How do you get a small protein to grip a surface where greasy side chains lie among charged ones? Covering nonpolar atoms is usually favorable, but taking water away from a charge has a cost unless a suitable partner replaces it. That is the problem at this site on the zinc-dependent sulfurtransferase SufU, a patch made largely of helices and loops.

Our target has this sequence: MDELYREQILEHYKRPHNWGEMEAPDLEAEDHNPLCGDQLKVMLRVSDDGTIEDVRFAGHGCAISQAAASLSSDEVKGMKVDDLLRLDRAFVLDLLGIDISATRMKCALLTLKVLKSAGLGHTADWESETPASEAEARP

We start from this 80-residue minibinder: GRYKSPDELFDAMTEILRRFRRAEGRELEAVRDRLRRMLDEYIAELDPNSEADRMAAMRARLGFDLLVDLMENYVKEANQ

A model of the two together, with the target as the first chain:
């Protein structure tokens, strides 16, 4: 099983899905991880009923952050924008499917941060992604 | 040089990792050292004054870092 997750990470790093710029997005957010220099932008096309019709990621930096963004992009198509606000670290970490070292954790979670920022209309705090008690309060 | 792009280097490094996916201990260290030598040799042939070559070096380092992370994940599985 872990071999399949590793191969999926390699493929999504090499050929990221939904990567590039979107013209006139309905929602967008950009952020960076100053520790490793990662920069990631998400752009959303949203229907009148709040459904995410299209998603693009663009950026540069850590391969883990690029793979996480690519994996996440396939999953967020068809979600409601309001459902982005309910995502927690498990969403991203389960997509990666392998143990993420402490060194790479912010790389992995940058995707979650920009998705929530786009849904909120302003920059999300790192703290909103951390507490286990808050994650349990939001089933 | 031997590789025309950081993606070509990454493919070569990935194939080495797949071939030695069950390496442990000293063999695992030898695989890691081989990947590092491949990276260092590739970067050494790049022009640090070229913007395109600086971007290529950065992408090569990122690919190497990913493969090292994945290789260490193999070690955790083997030990459990």
């Amino acid at each position: 099983m872990d071999e399949l997750y590793r191969e999926q990470i390699l493929e999504h790093y090499k050929r990221p899905h939904n990567w590039g710029e979107m013209e006139a997005p309905d929602l967008e957010a950009e952020d960076h991880n100053p520790l490793c220099g990662d920069q990631l932008k998400v752009m959303l096309r949203v229907s009148d009923d709040g459904t995410i019709e299209d998603v693009r990621f663009a950026g540069h930096g850590c391969a883990i952050s690029q793979a996480a963004a690519s994996l996440s992009s396939d999953e967020v198509k068809g979600m409601k924008v309001d459902d982005l606000l309910r995502l927690d670290r498990a969403f991203v970490l389960d997509l990666l499917g392998i143990d993420i070292s402490a060194t790479r954790m912010k790389c992995a979670l940058l995707t979650l941060k920009v998705l929530k920022s786009a849904g909120l209309g302003h920059t999300a705090d790192w703290e909103s992604e951390t507490p286990a008690s808050e994650a349990e309060a939001r089933p | 040089g031997r590789y025309k792009s950081p993606d070509e280097l990454f493919d070569a490094m990935t194939e080495i990792l797949r071939r030695f996916r069950r390496a442990e201990g000293r063999e695992l260290e030898a695989v890691r050292d081989r990947l590092r030598r491949m990276l260092d040799e590739y970067i050494a042939e790049l022009d640090p004054n070229s913007e395109a070559d600086r971007m290529a070096a950065m992408r090569a380092r990122l690919g190497f870092d990913l493969l090292v992370d994945l290789m260490e994940n193999y070690v955790k599985e083997a030990n459990q």

Every structure here, and every gain or loss of binding, is a computational prediction that no measurement has confirmed. Each step makes one swap in the parent, meaning the best design so far, and is judged against it.

Take D11→N, in the binder's first helix. The starting design has no reliable placement on the target, so we cannot say what D11 touches. Is the swap predicted to make the binder less effective? Yes, less effective, and we keep the parent. The variant cannot be placed either, so contacts offer no explanation, though the lost negative charge may matter.

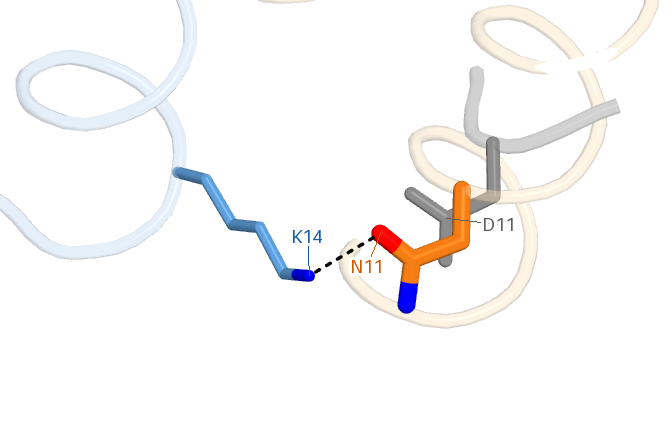
Binder D11→N near target K14, with the old side chain in gray, the new one in orange and the target residue in blue. Dashes in these pictures mark polar contacts in a single prediction; the text follows the consensus of the predictions, so the two can differ.

N73→D adds a negative charge to the third helix, again with the old contacts unknown. Is this variant worth synthesizing if you want tighter binding? No, it is predicted to bind worse, and N73 stays. Its placement is also uncertain, so we can only suppose that this spot prefers a neutral amide, which can donate hydrogen bonds.

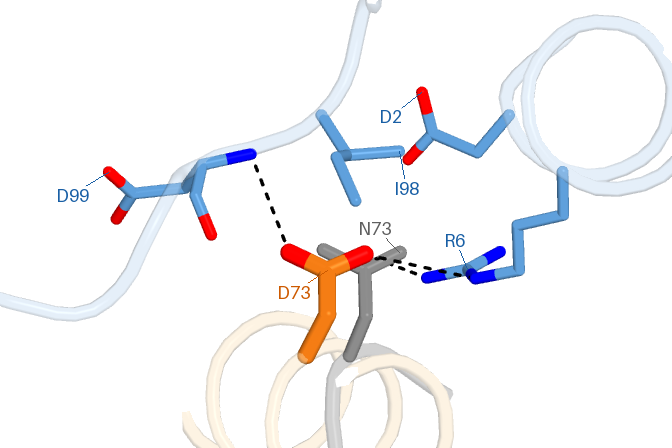
Binder N73→D with target D2, R6, I98 and D99.

R21→V trades a long, charged side chain in the first helix, its partners unknown, for a short nonpolar one. Is that likely to make the binder stickier? Yes, it is predicted to be stickier, and it becomes the parent. We now have a credible complex, with V21 resting against target E3. Valine may suit the carbon portion of that glutamate while giving up little flexibility.

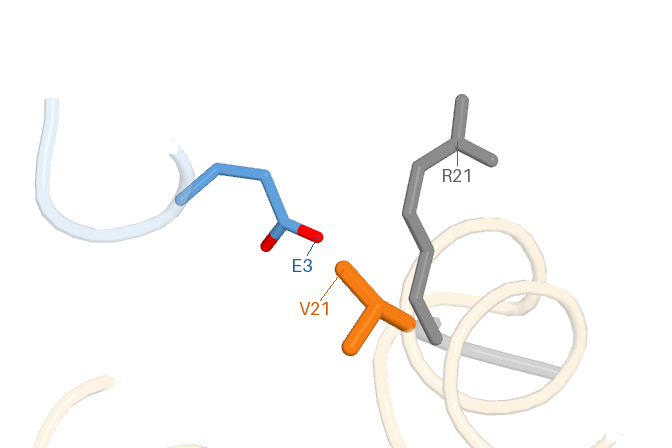
Binder R21→V beside target E3.

In this parent, L66 on the third helix nestles among target I9, Y13, A63 and I64. Should we expect L66→R to make the binder less effective? Yes, predicted binding is far worse, so leucine stays. The variant has no dependable pose, probably because a mostly nonpolar pocket offers little to repay the burial of a charge.

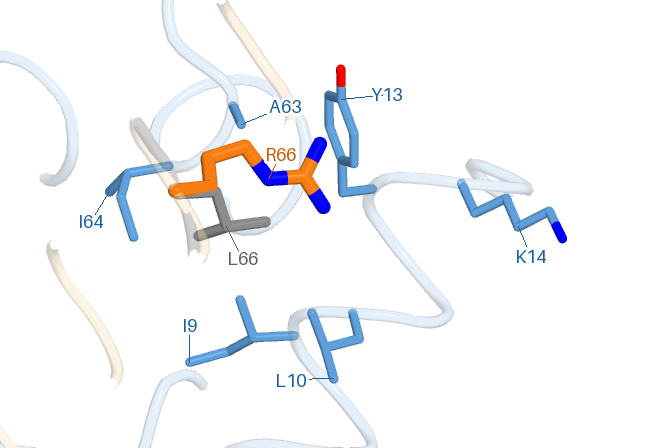
Binder L66→R, laid onto the parent's pose, with target I9, L10, Y13, K14, A63 and I64.

One turn along, binder D69 lies against target R104 and forms a salt bridge with it. Is D69→S worth making for tighter binding? No, it is computed to bind worse, and we keep D69. The complex becomes uncertain, and the likely cause is that a short, neutral serine cannot replace the charge pair.

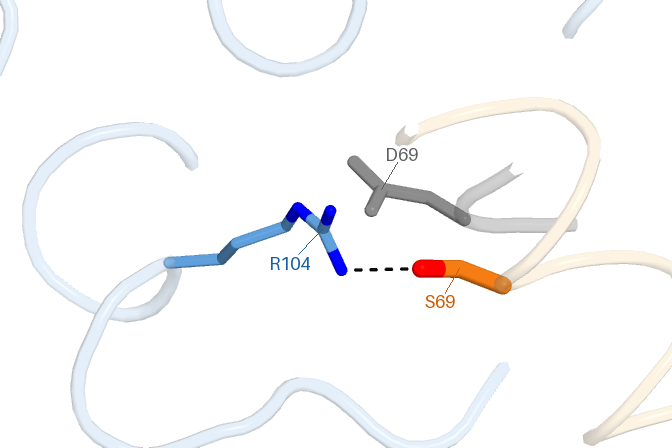
Binder D69→S beside target R104.

L67, also on the third helix, only grazes target L10. Is L67→W likely to make the binder stickier? No, the prediction is far less sticky, and the parent stands. There is no trustworthy pose to inspect, but the bulky indole may crowd the interface or the binder's own helices. Light contact need not mean spare room.

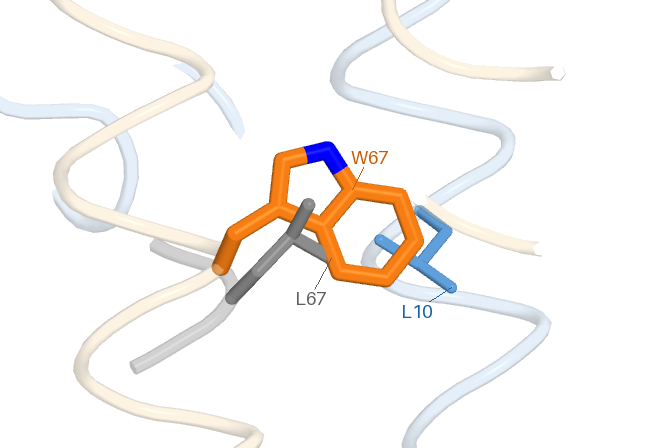
Binder L67→W beside target L10.

Earlier in that helix, R59 makes a backbone hydrogen bond with target Y13. Does R59→S leave the modelled binder less effective? Yes, far less effective, so R59 stays. The variant has no settled placement. A backbone bond alone does not explain so large a loss; perhaps the long side chain also covers the target or steadies the binder.

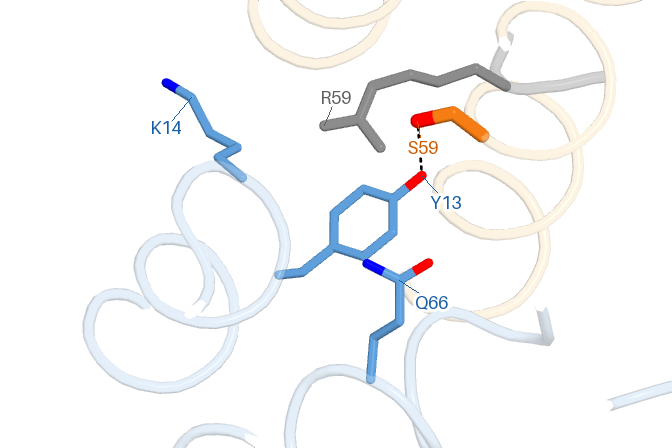
Binder R59→S with target Y13, K14 and Q66.

Back on the first helix, R18 forms a salt bridge with target E7. Would R18→A be worth synthesizing? No, it is expected to bind far worse, and we retain arginine. The binder can no longer be placed with confidence. Alanine has neither the reach nor the charge to engage E7, which suggests that this pair helps anchor the helix.

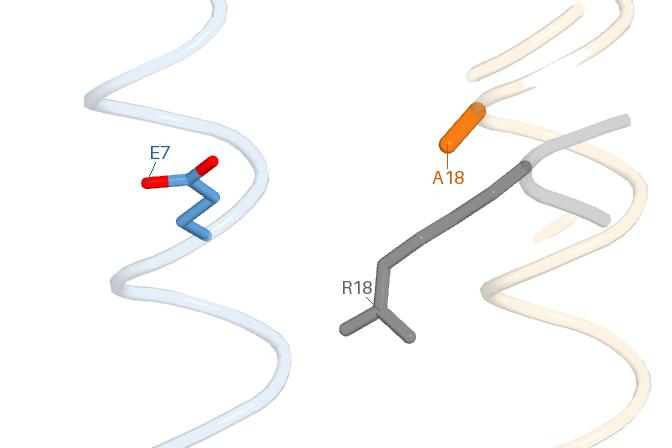
Binder R18→A beside target E7.

L62, on the third helix, sits against G61 in a target loop. Is L62→N likely to make the binder stickier? Yes, predicted binding improves, and this is our new parent. N62 donates a hydrogen bond to the backbone of G61. Glycine leaves its backbone accessible, so a small amide is plausibly a better partner than a hydrocarbon.

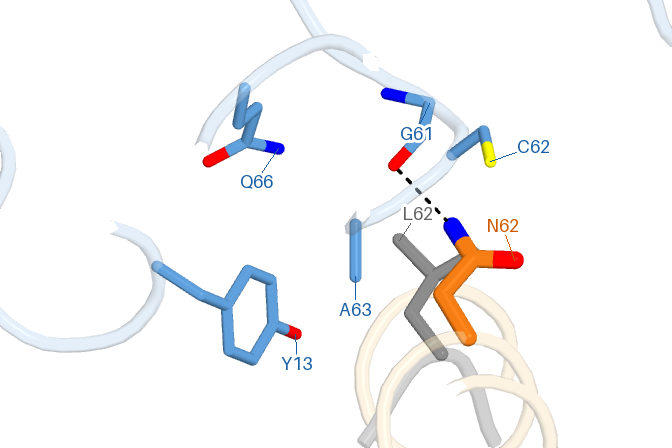
Binder L62→N with target Y13, G61, C62, A63 and Q66.

L17, on the first helix, just brushes target L10. Is L17→Y predicted to make the binder less effective? No, far more effective, and we carry it forward. Y17 packs against L10 and hydrogen bonds to target E3 and R6, while binder N62 gains packing against target G61. Tyrosine seems to suit this mixed surface, its ring covering the leucine and its hydroxyl reaching the charged neighbors.

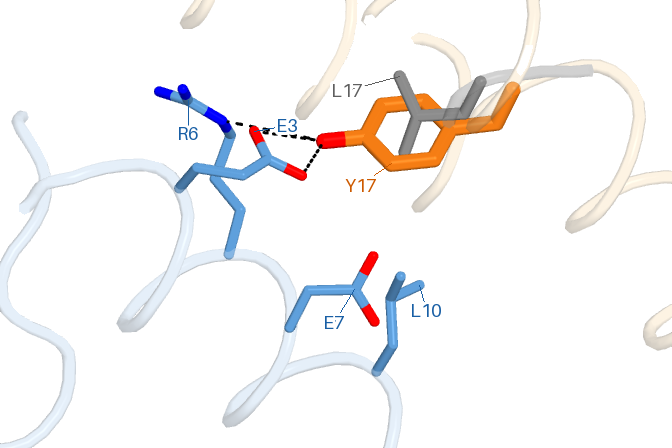
Binder L17→Y with target E3, R6, E7 and L10.

Near the end of the third helix, E77 forms a salt bridge with target R6 but also presses against the like-charged target D2. Is E77→K worth synthesizing for tighter binding? Probably not; predicted binding is about the same, and E77 stays. K77 packs against D2 and pairs with its charge, but the bridge to R6 is gone, so gain and loss may cancel.

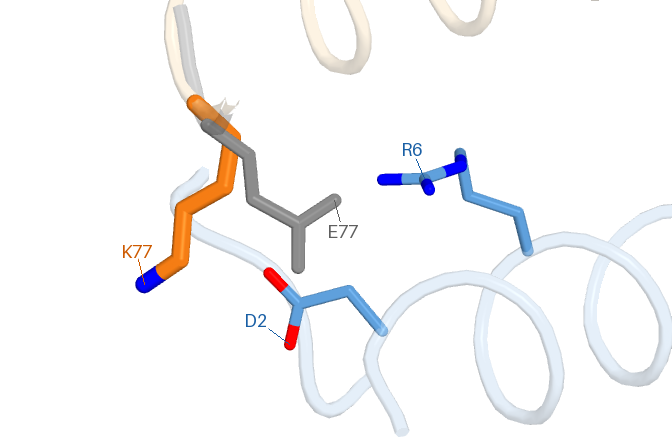
Binder E77→K with target D2 and R6.

Return to binder D69, packed and charge-paired with target R104. Is D69→W likely to make the binder stickier? No, it is modelled as less sticky, and the parent stands. W69 touches target I9, I64, I98, I100 and R104, and binder E72 picks up a bridge to R104, but binder L66 loses target I64. Since serine also ranks lower, the simplest inference is that the charge at position 69 matters more than extra packing.

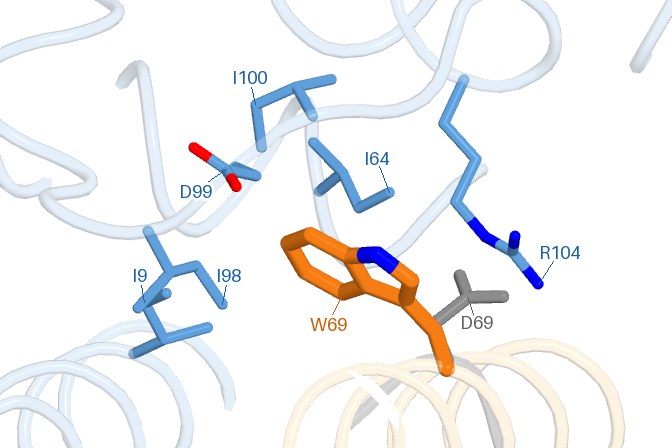
Binder D69→W with target I9, I64, I98, D99, I100 and R104.

Binder F10, on the first helix, lies across target L10, Y13 and K14. Do we expect F10→V to make the binder less effective? No, it is predicted to be about equally effective, and we keep the parent. Valine only skims K14. Elsewhere, binder T14 hydrogen bonds to K14 and binder R59 to its backbone, while binder N62 loses packing on target G61 and binder E77 nears the like-charged target D99. The new bonds may offset those costs.

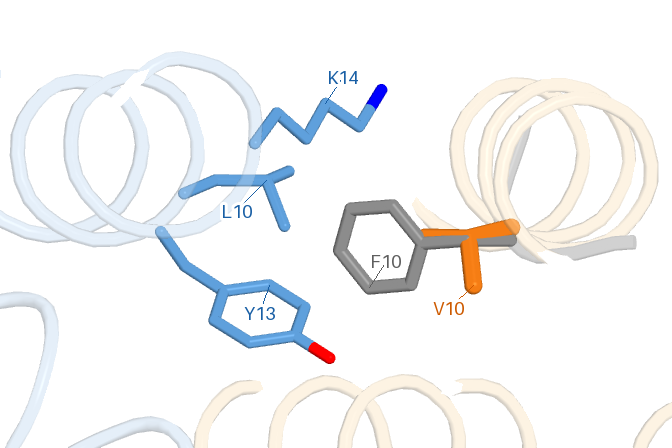
Binder F10→V with target L10, Y13 and K14.

D65, on the third helix, also forms a salt bridge with target R104. Is D65→E worth making? Probably not; computed binding looks unchanged, so D65 remains. E65 keeps the bridge, although binder N62 loses its packing against target G61. A flexible arginine can presumably meet an acid of either length.

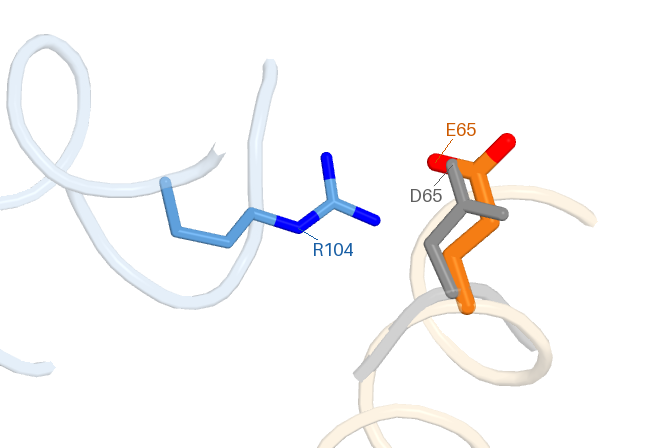
Binder D65→E beside target R104.

Consider binder E77 again, close to target D2 and bridged to target R6. Is E77→N likely to add stickiness? No, the prediction is essentially unchanged, and so we keep the parent. N77 hydrogen bonds to D2, shedding both the repulsion and the bridge. With acid, base and amide all ranking alike, this position appears tolerant.

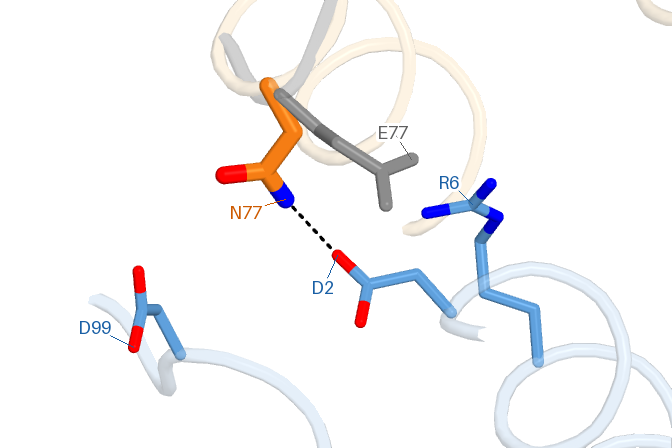
Binder E77→N with target D2, R6 and D99.

L70, on the third helix, rests on target R6 and L10. Does L70→Y make the modelled binder less effective? Yes, far less effective, and leucine stays. Y70 hydrogen bonds to the backbone of target R6 and E7 and packs against both, plus I9 and L10; binder R22 also gains bridges to target E3 and E7. But binder Y17 loses its bond to R6 and its packing on L10, and V21 comes away from E3. The larger ring seems to displace contacts worth more than those it adds.

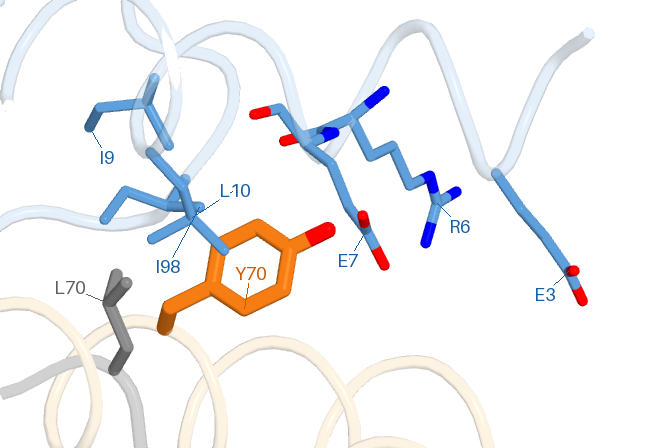
Binder L70→Y with target E3, R6, E7, I9, L10 and I98.

What about F10→L, replacing the binder ring that covers target L10, Y13 and K14: is that worth synthesizing? Probably not; predicted binding is much the same, and F10 remains. The new leucine makes only glancing contact with Y13 and K14. Binder R59 trades packing on Y13 for a bond to the backbone of K14, and binder N62 loses packing on target G61. As with valine, the ring looks dispensable.

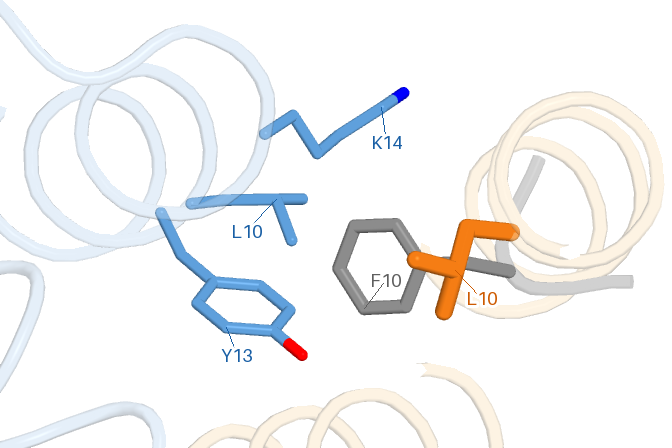
Binder F10→L with target L10, Y13 and K14.

K76, late in the third helix, scarcely reaches target D99. Is K76→R likely to make the binder stickier? No, binding is expected to stay about level, and we keep lysine. Arginine touches D99 just as lightly, and binder E77 loses its bridge to target R6, another hint that this end of the helix contributes little.

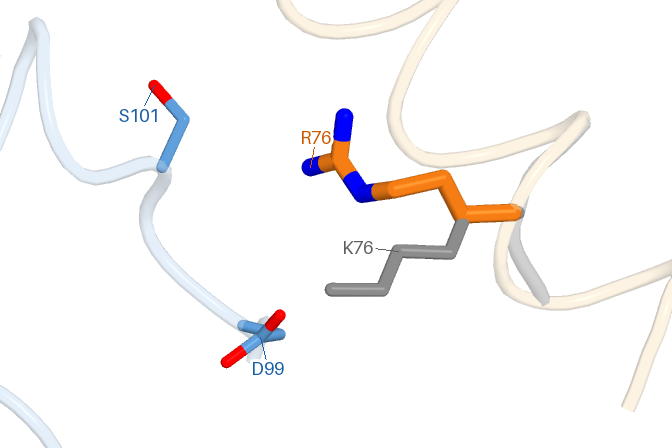
Binder K76→R with target D99 and S101.

The best design overall therefore carries R21→V, L62→N and L17→Y. It is predicted to bind far better than the start, with a confidently modelled interface.

Here is its sequence: GRYKSPDELFDAMTEIYRRFVRAEGRELEAVRDRLRRMLDEYIAELDPNSEADRMAAMRARNGFDLLVDLMENYVKEANQ

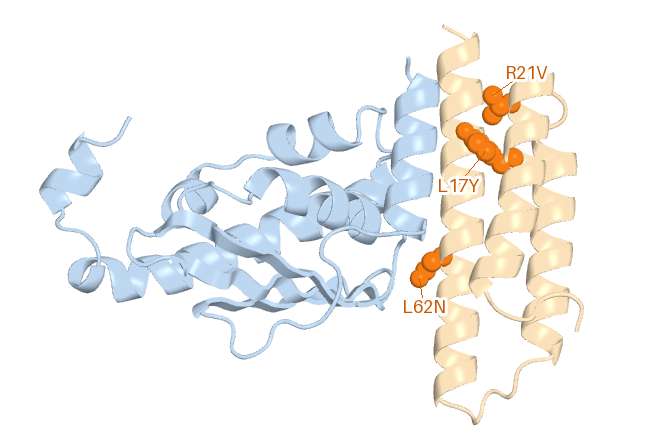
The whole final complex, with the target in pale blue, the binder in pale orange and the side chains that differ from the start as orange spheres.

So what does this target want from a binder? The predictions favor two helices presenting a snug nonpolar center: leucine at 66 against target I9, L10, Y13, A63 and I64, and leucine at 70 against target R6 and L10. Around that center they favor matched charges, with arginine at 18 for target E7, aspartate at 11 for target K14, and aspartate at 69 plus either acid at 65 for target R104.

Where the surface is mixed, they favor tyrosine at 17 to span target E3, R6 and L10, a compact valine at 21 against E3, and asparagine at 62 for the backbone of target G61. They also favor keeping binder R59, which in the final model lies against target Y13, and binder N73, which hydrogen bonds to target R6 and the backbone of D99. Binder positions 10, 76 and 77 tolerate the swaps tried.

The predictions argue against putting a charge at 66 or an acid at 73, removing the charges at 11, 18, 59 or 69, and fitting large aromatics into 67, 69 or 70. Judge a side chain by what it displaces as well as by what it touches.